# Mutating a nanobody against a Spirochaetia flavodoxin-like protein

A glutamate stood out on a loop near the C-terminus of the target, a flavodoxin-like domain-containing protein from Spirochaetia. In the starting complex, tyrosines and a lysine from the nanobody converged on its acidic side chain. All structures and outcomes described here come from computation, with nothing measured in an assay.

Target sequence: MGFLLVSYSLTGHVQFLCEIIATRLGCEHLPLAVKRPYPSQGFAKFYRGGRDATFHWPVRLATPIPDLSSFSTVIIATPVWASTVSPPIDSFLRKVDLSQKKVYVVISCSGGDTRRCQQRIHALAKSNGVLGSFLSIDPKEETWERDAQLASFCTAVMQGTIYEEEGSV

Starting nanobody: QVQLVESGGGLVQAGGSLRLSCAASGSIDDIEYIGWYRQAPGKERELVAAIFIITGGTYYADSVKGRFTISRDNAKNTVYLQMNSLKPEDTAVYYCAARLWSSRKKYWGQGTQVTVSS

Residues are numbered sequentially along each chain, without an antibody numbering scheme. The glutamate was target E164, and the site also included nearby I162, a loop around G129 and a helical face from R115 to A123. Each variant was compared with its parent, the best design at that point.

## W101F

In CDR3, binder W101 lay against the target helix at R115, Q118, Q119 and H122. With phenylalanine in its place, predicted affinity increased greatly.

F101 kept those neighbours and added a backbone hydrogen bond to Q118. Binder I54 also reached target H122, although binder D30 lost its salt bridge to target R115. The smaller ring may have let the nanobody settle closer to the helix. W101F was carried forward.

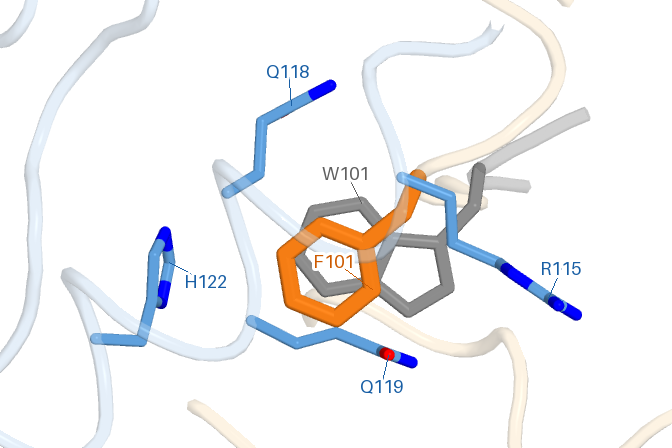
W101F beside target R115, Q118, Q119 and H122, with the old side chain gray, the new one orange and target residues blue. These views use one predicted model apiece and draw its polar contacts as dashes; the text goes by what most predictions agree on, which may be fewer bonds.

## F52H

Binder F52, in CDR2, rested on target G129, V130, L131 and I162. Mutation to histidine was predicted to destabilize the complex severely.

The variant could not be placed reliably on the target. A smaller, more polar ring probably suited this hydrophobic patch poorly.

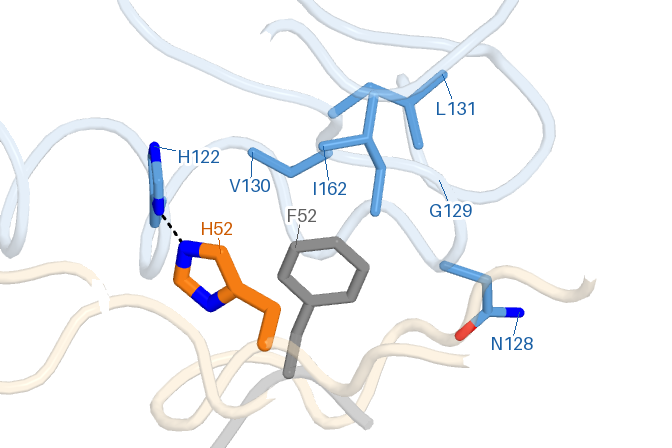
F52H with target G129, V130, L131 and I162.

## G57N

Asparagine replaced binder G57, a CDR2 residue that only grazed target N128. Computed binding went down sharply.

N57 lay against N128 and hydrogen-bonded to its backbone, but binder F52 lost contact with target G129. The added side chain may have gained its bond at the expense of neighbouring packing.

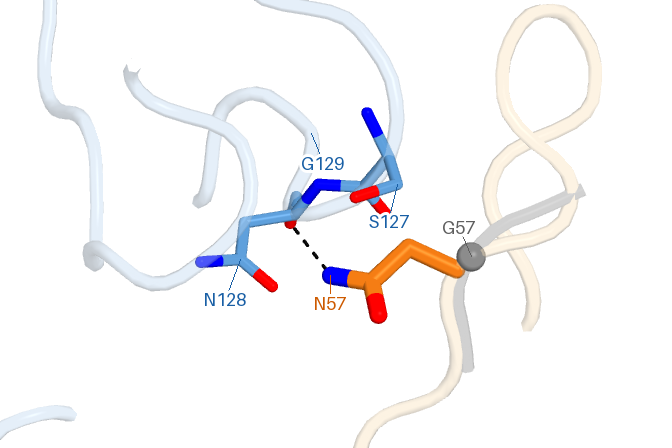
G57N beside target S127, N128 and G129.

## F52Q

This variant put glutamine in place of binder F52, whose ring covered target G129, V130, L131 and I162. The modelled interaction became much weaker.

No dependable bound arrangement emerged. A flexible, polar amide was presumably a poor substitute for a flat, nonpolar surface.

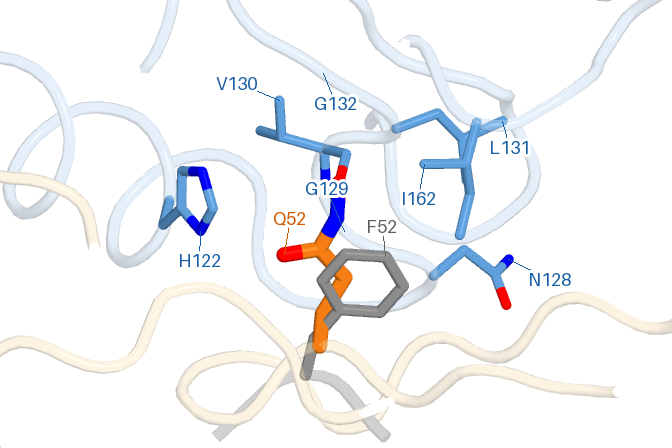
F52Q with target G129, V130, L131 and I162.

## G57A

Binder G57, at the edge of target N128, was changed to alanine, adding just a methyl group. Predicted affinity decreased.

A57 rested against N128, and no lost contact explained the result. Space may have been tight, or the binder loop may have needed a backbone shape that glycine adopts most easily.

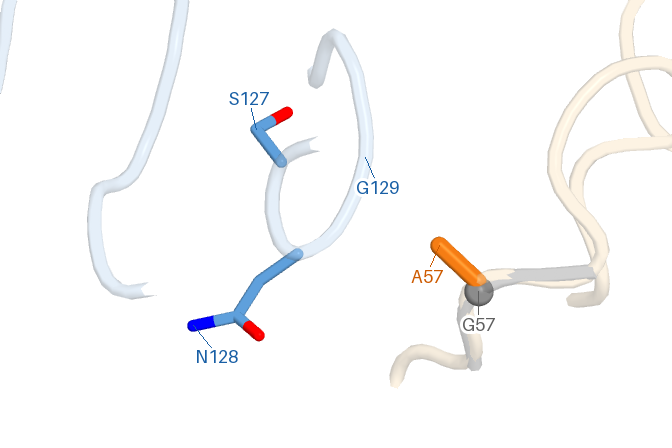
G57A next to target S127, N128 and G129.

## Y33F and F101Y

Binder Y33, in CDR1, touched target I162 and hydrogen-bonded to E164, while binder F101 sat on the helix. Removing a hydroxyl from the first ring and adding one to the second was predicted to be harmful.

F33 retained I162 but lost the bond to E164. Y101 kept its helix packing and hydrogen-bonded to target H122, but lost the backbone bond to Q118. Either loss could have mattered, and neither mutation was tested alone.

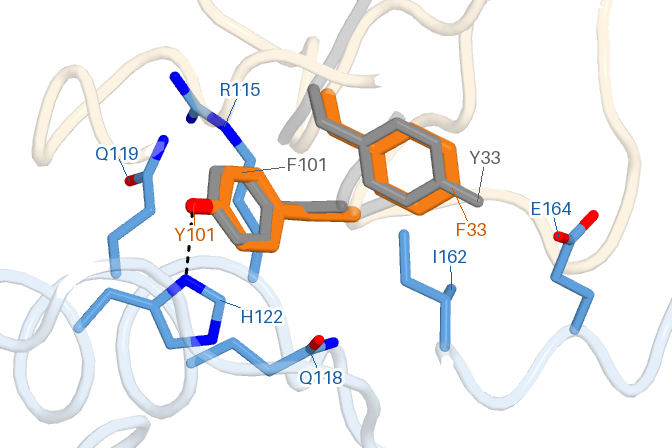
Y33F and F101Y with target R115, Q118, Q119, H122, I162 and E164.

## T55S and G57N

In CDR2, binder T55 skimmed target H122 and the K126–G129 stretch, and binder G57 brushed N128. When they became serine and asparagine, respectively, computed binding went down.

S55 made only light contact with K126 and G129. N57 pressed against S127–G129 and hydrogen-bonded to the backbones of S127 and N128. As with G57N alone, binder F52 lost target G129, suggesting that the new bonds did not make up for disturbed packing.

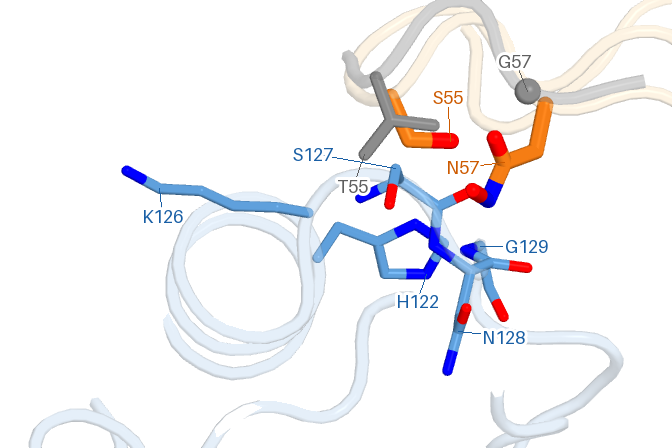
T55S and G57N near target H122 and K126–G129.

## R104L and K106D

In CDR3, binder R104 touched target L135 and formed a salt bridge with E165, while binder K106 paired with target E164. Replacing them with leucine and aspartate was predicted to destabilize the complex.

Both salt bridges disappeared. L104 merely grazed target E165, G167 and S168, and D106 hydrogen-bonded to S168. A shift toward negative charge probably suited this acidic loop poorly, though each mutation's share is unknown.

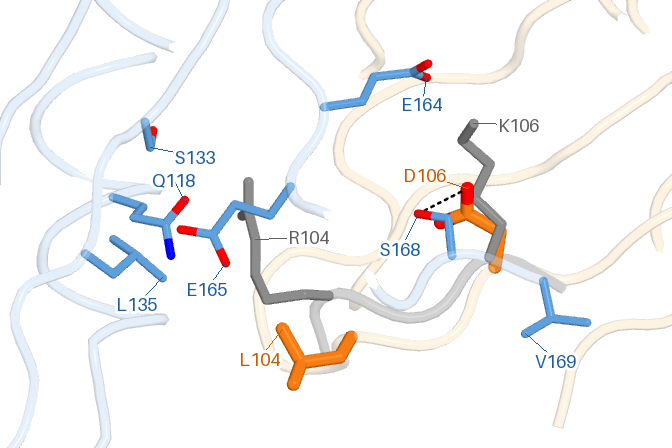
R104L and K106D with target L135, E164, E165 and S168.

## R99K

Binder R99, in CDR3, hydrogen-bonded to target S168. Shortening it to lysine left predicted affinity about the same, and the parent was retained.

K99 had no persistent contact with the target. The bond to S168 apparently contributed little in this parent.

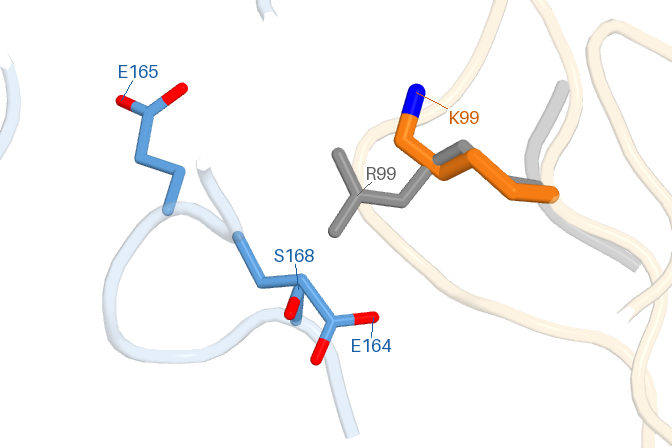
R99K near target E164, E165 and S168.

## Y33R and K106P

Both mutations changed partners of target E164: binder Y33 hydrogen-bonded to it while touching I162, and binder K106 formed a salt bridge with it. With arginine at 33 and proline at 106, the modelled interaction got stronger.

R33 kept the I162 contact and took over the salt bridge, while P106 rested on target S168. Binder Y37 gained contact with target V169, although binder R104 came near the like-charged target R146. Arginine may have supplied both packing and charge while proline stiffened CDR3, but their contributions were not separated. Both were carried forward.

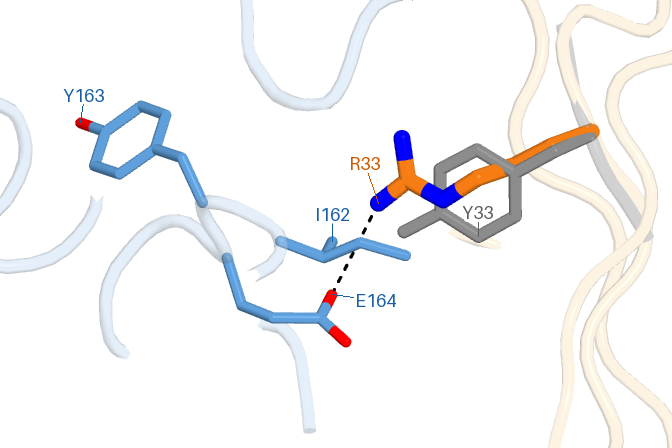
Y33R beside target I162, Y163 and E164.

## G57Q

Binder G57, still in glancing contact with target N128, became glutamine. Predicted affinity decreased steeply.

Q57 lay along target S127–G129 and bonded to the S127 backbone. New hydrogen bonds also joined binder D29 to target Q119 and binder R33 to target Y163. However, R33 lost its salt bridge to E164, binder T58 its backbone bond to N128, and binder Y59 its contact with target T161. Accommodating the long side chain seems to have shifted the wider interface.

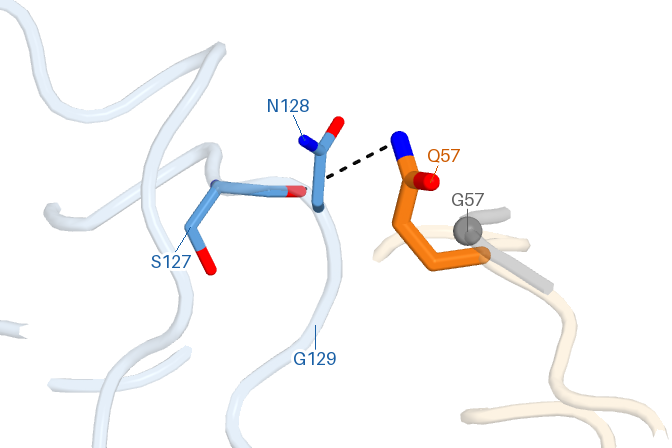
G57Q with target S127, N128 and G129.

## F52Y

Tyrosine added a hydroxyl to binder F52, the ring seated on target G129, V130, L131 and I162. The mutation was predicted to be very harmful.

Y52 kept only G129 and V130. Binder Y37 and Y59 lost target V169 and T161, respectively, although binder E32 gained a hydrogen bond to target H122. The patch probably had no comfortable place for a polar tip.

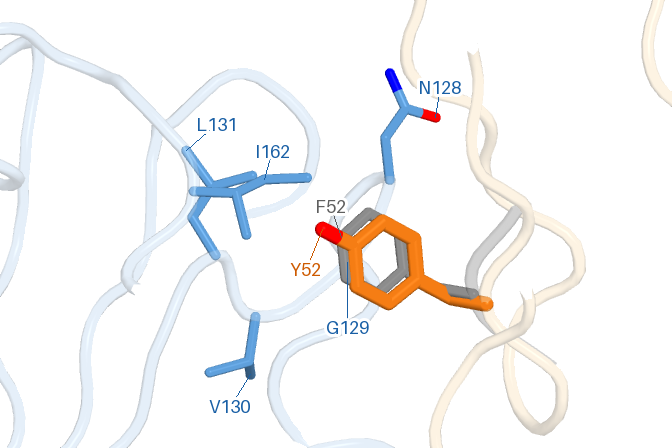
F52Y among target G129, V130, L131 and I162.

## S103N

Binder S103, in CDR3, had no lasting contact with the target. On mutation to asparagine, computed binding went up.

N103 made no lasting contact either, so direct interactions did not explain the gain. Binder R104 was no longer close to target R146, suggesting that a change in the loop eased charge repulsion. S103N was carried forward.

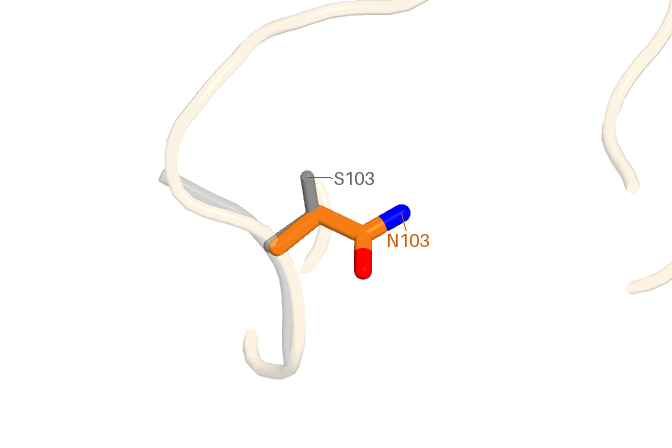
S103N, with no target residue near enough to be drawn.

## F101N

Asparagine replaced binder F101, which covered target R115, Q118, Q119 and H122 and bonded through its backbone to Q118. The modelled interaction became far weaker.

The variant's placement was too uncertain to assign contacts. A small amide likely could not cover the helical face as an aromatic ring did.

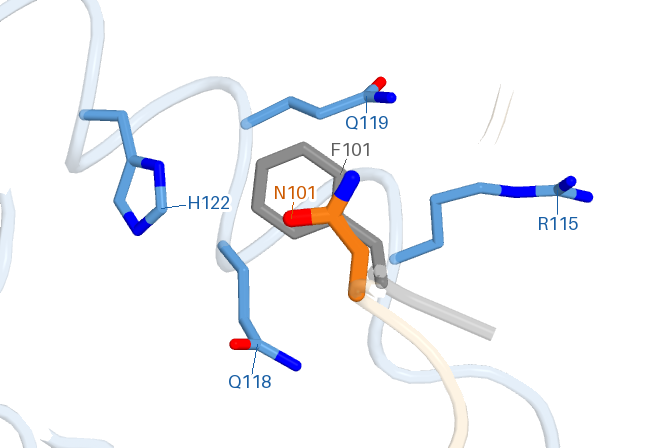
F101N with target R115, Q118, Q119 and H122.

## I54Y

Binder I54, in CDR2, nestled against target Q119, H122 and A123. Tyrosine here was predicted to destabilize the complex.

Y54 touched the same residues, so the contacts offered no explanation. Its long ring may have fitted less well than compact isoleucine.

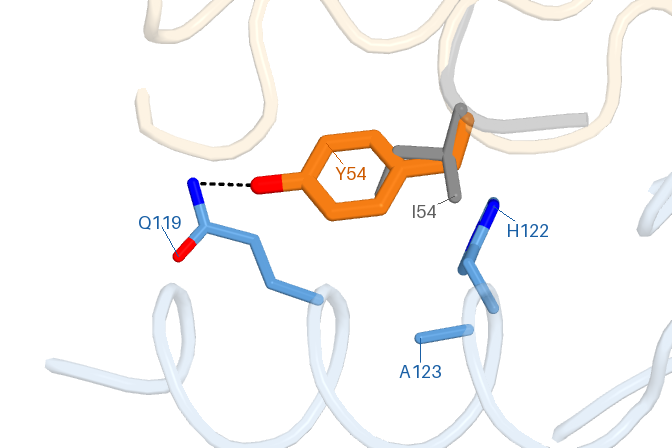
I54Y beside target Q119, H122 and A123.

## The resulting design

The best design combined Y33R, W101F, S103N and K106P. Its predicted affinity was far higher than that of the starting nanobody, and its interface was modelled with confidence.

Final nanobody: QVQLVESGGGLVQAGGSLRLSCAASGSIDDIERIGWYRQAPGKERELVAAIFIITGGTYYADSVKGRFTISRDNAKNTVYLQMNSLKPEDTAVYYCAARLFSNRKPYWGQGTQVTVSS

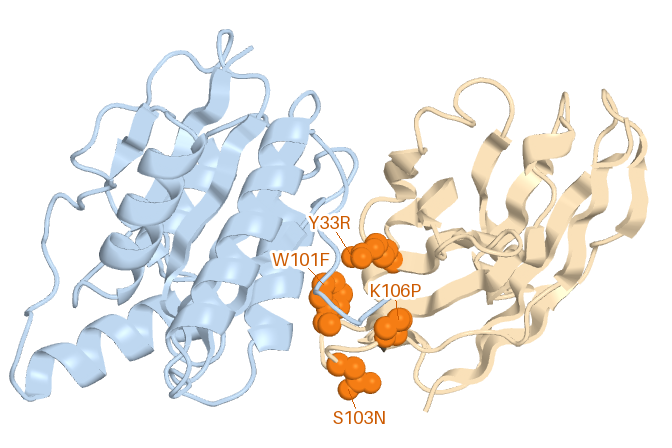
The whole final complex, with the target pale blue, the binder pale orange and side chains that differ from the start as orange spheres.

## What this target wants from a binder

The predictions favor phenylalanine at binder positions 52 and 101. F52 covered the hydrophobic patch around target V130, L131 and I162, where every more polar replacement fared much worse. F101 suited the target helix far better than tryptophan or asparagine, and isoleucine was preferred to tyrosine at position 54 on the same face.

Along the acidic loop, they favor a positive partner for target E164. In the final model, binder R33 and R99 formed salt bridges with it and framework Y37 added a hydrogen bond. Binder P106, introduced together with R33, lay on target S168, while framework Y37, R45 and W108 met target V169. Asparagine was preferred at binder position 103, probably for an indirect reason.

The predictions also favor keeping glycine at binder position 57 and avoiding the combination R104L and K106D. Be wary of hydrogen bonds gained at the cost of existing packing: asparagine and glutamine at 57 both made new bonds, and both lowered predicted affinity.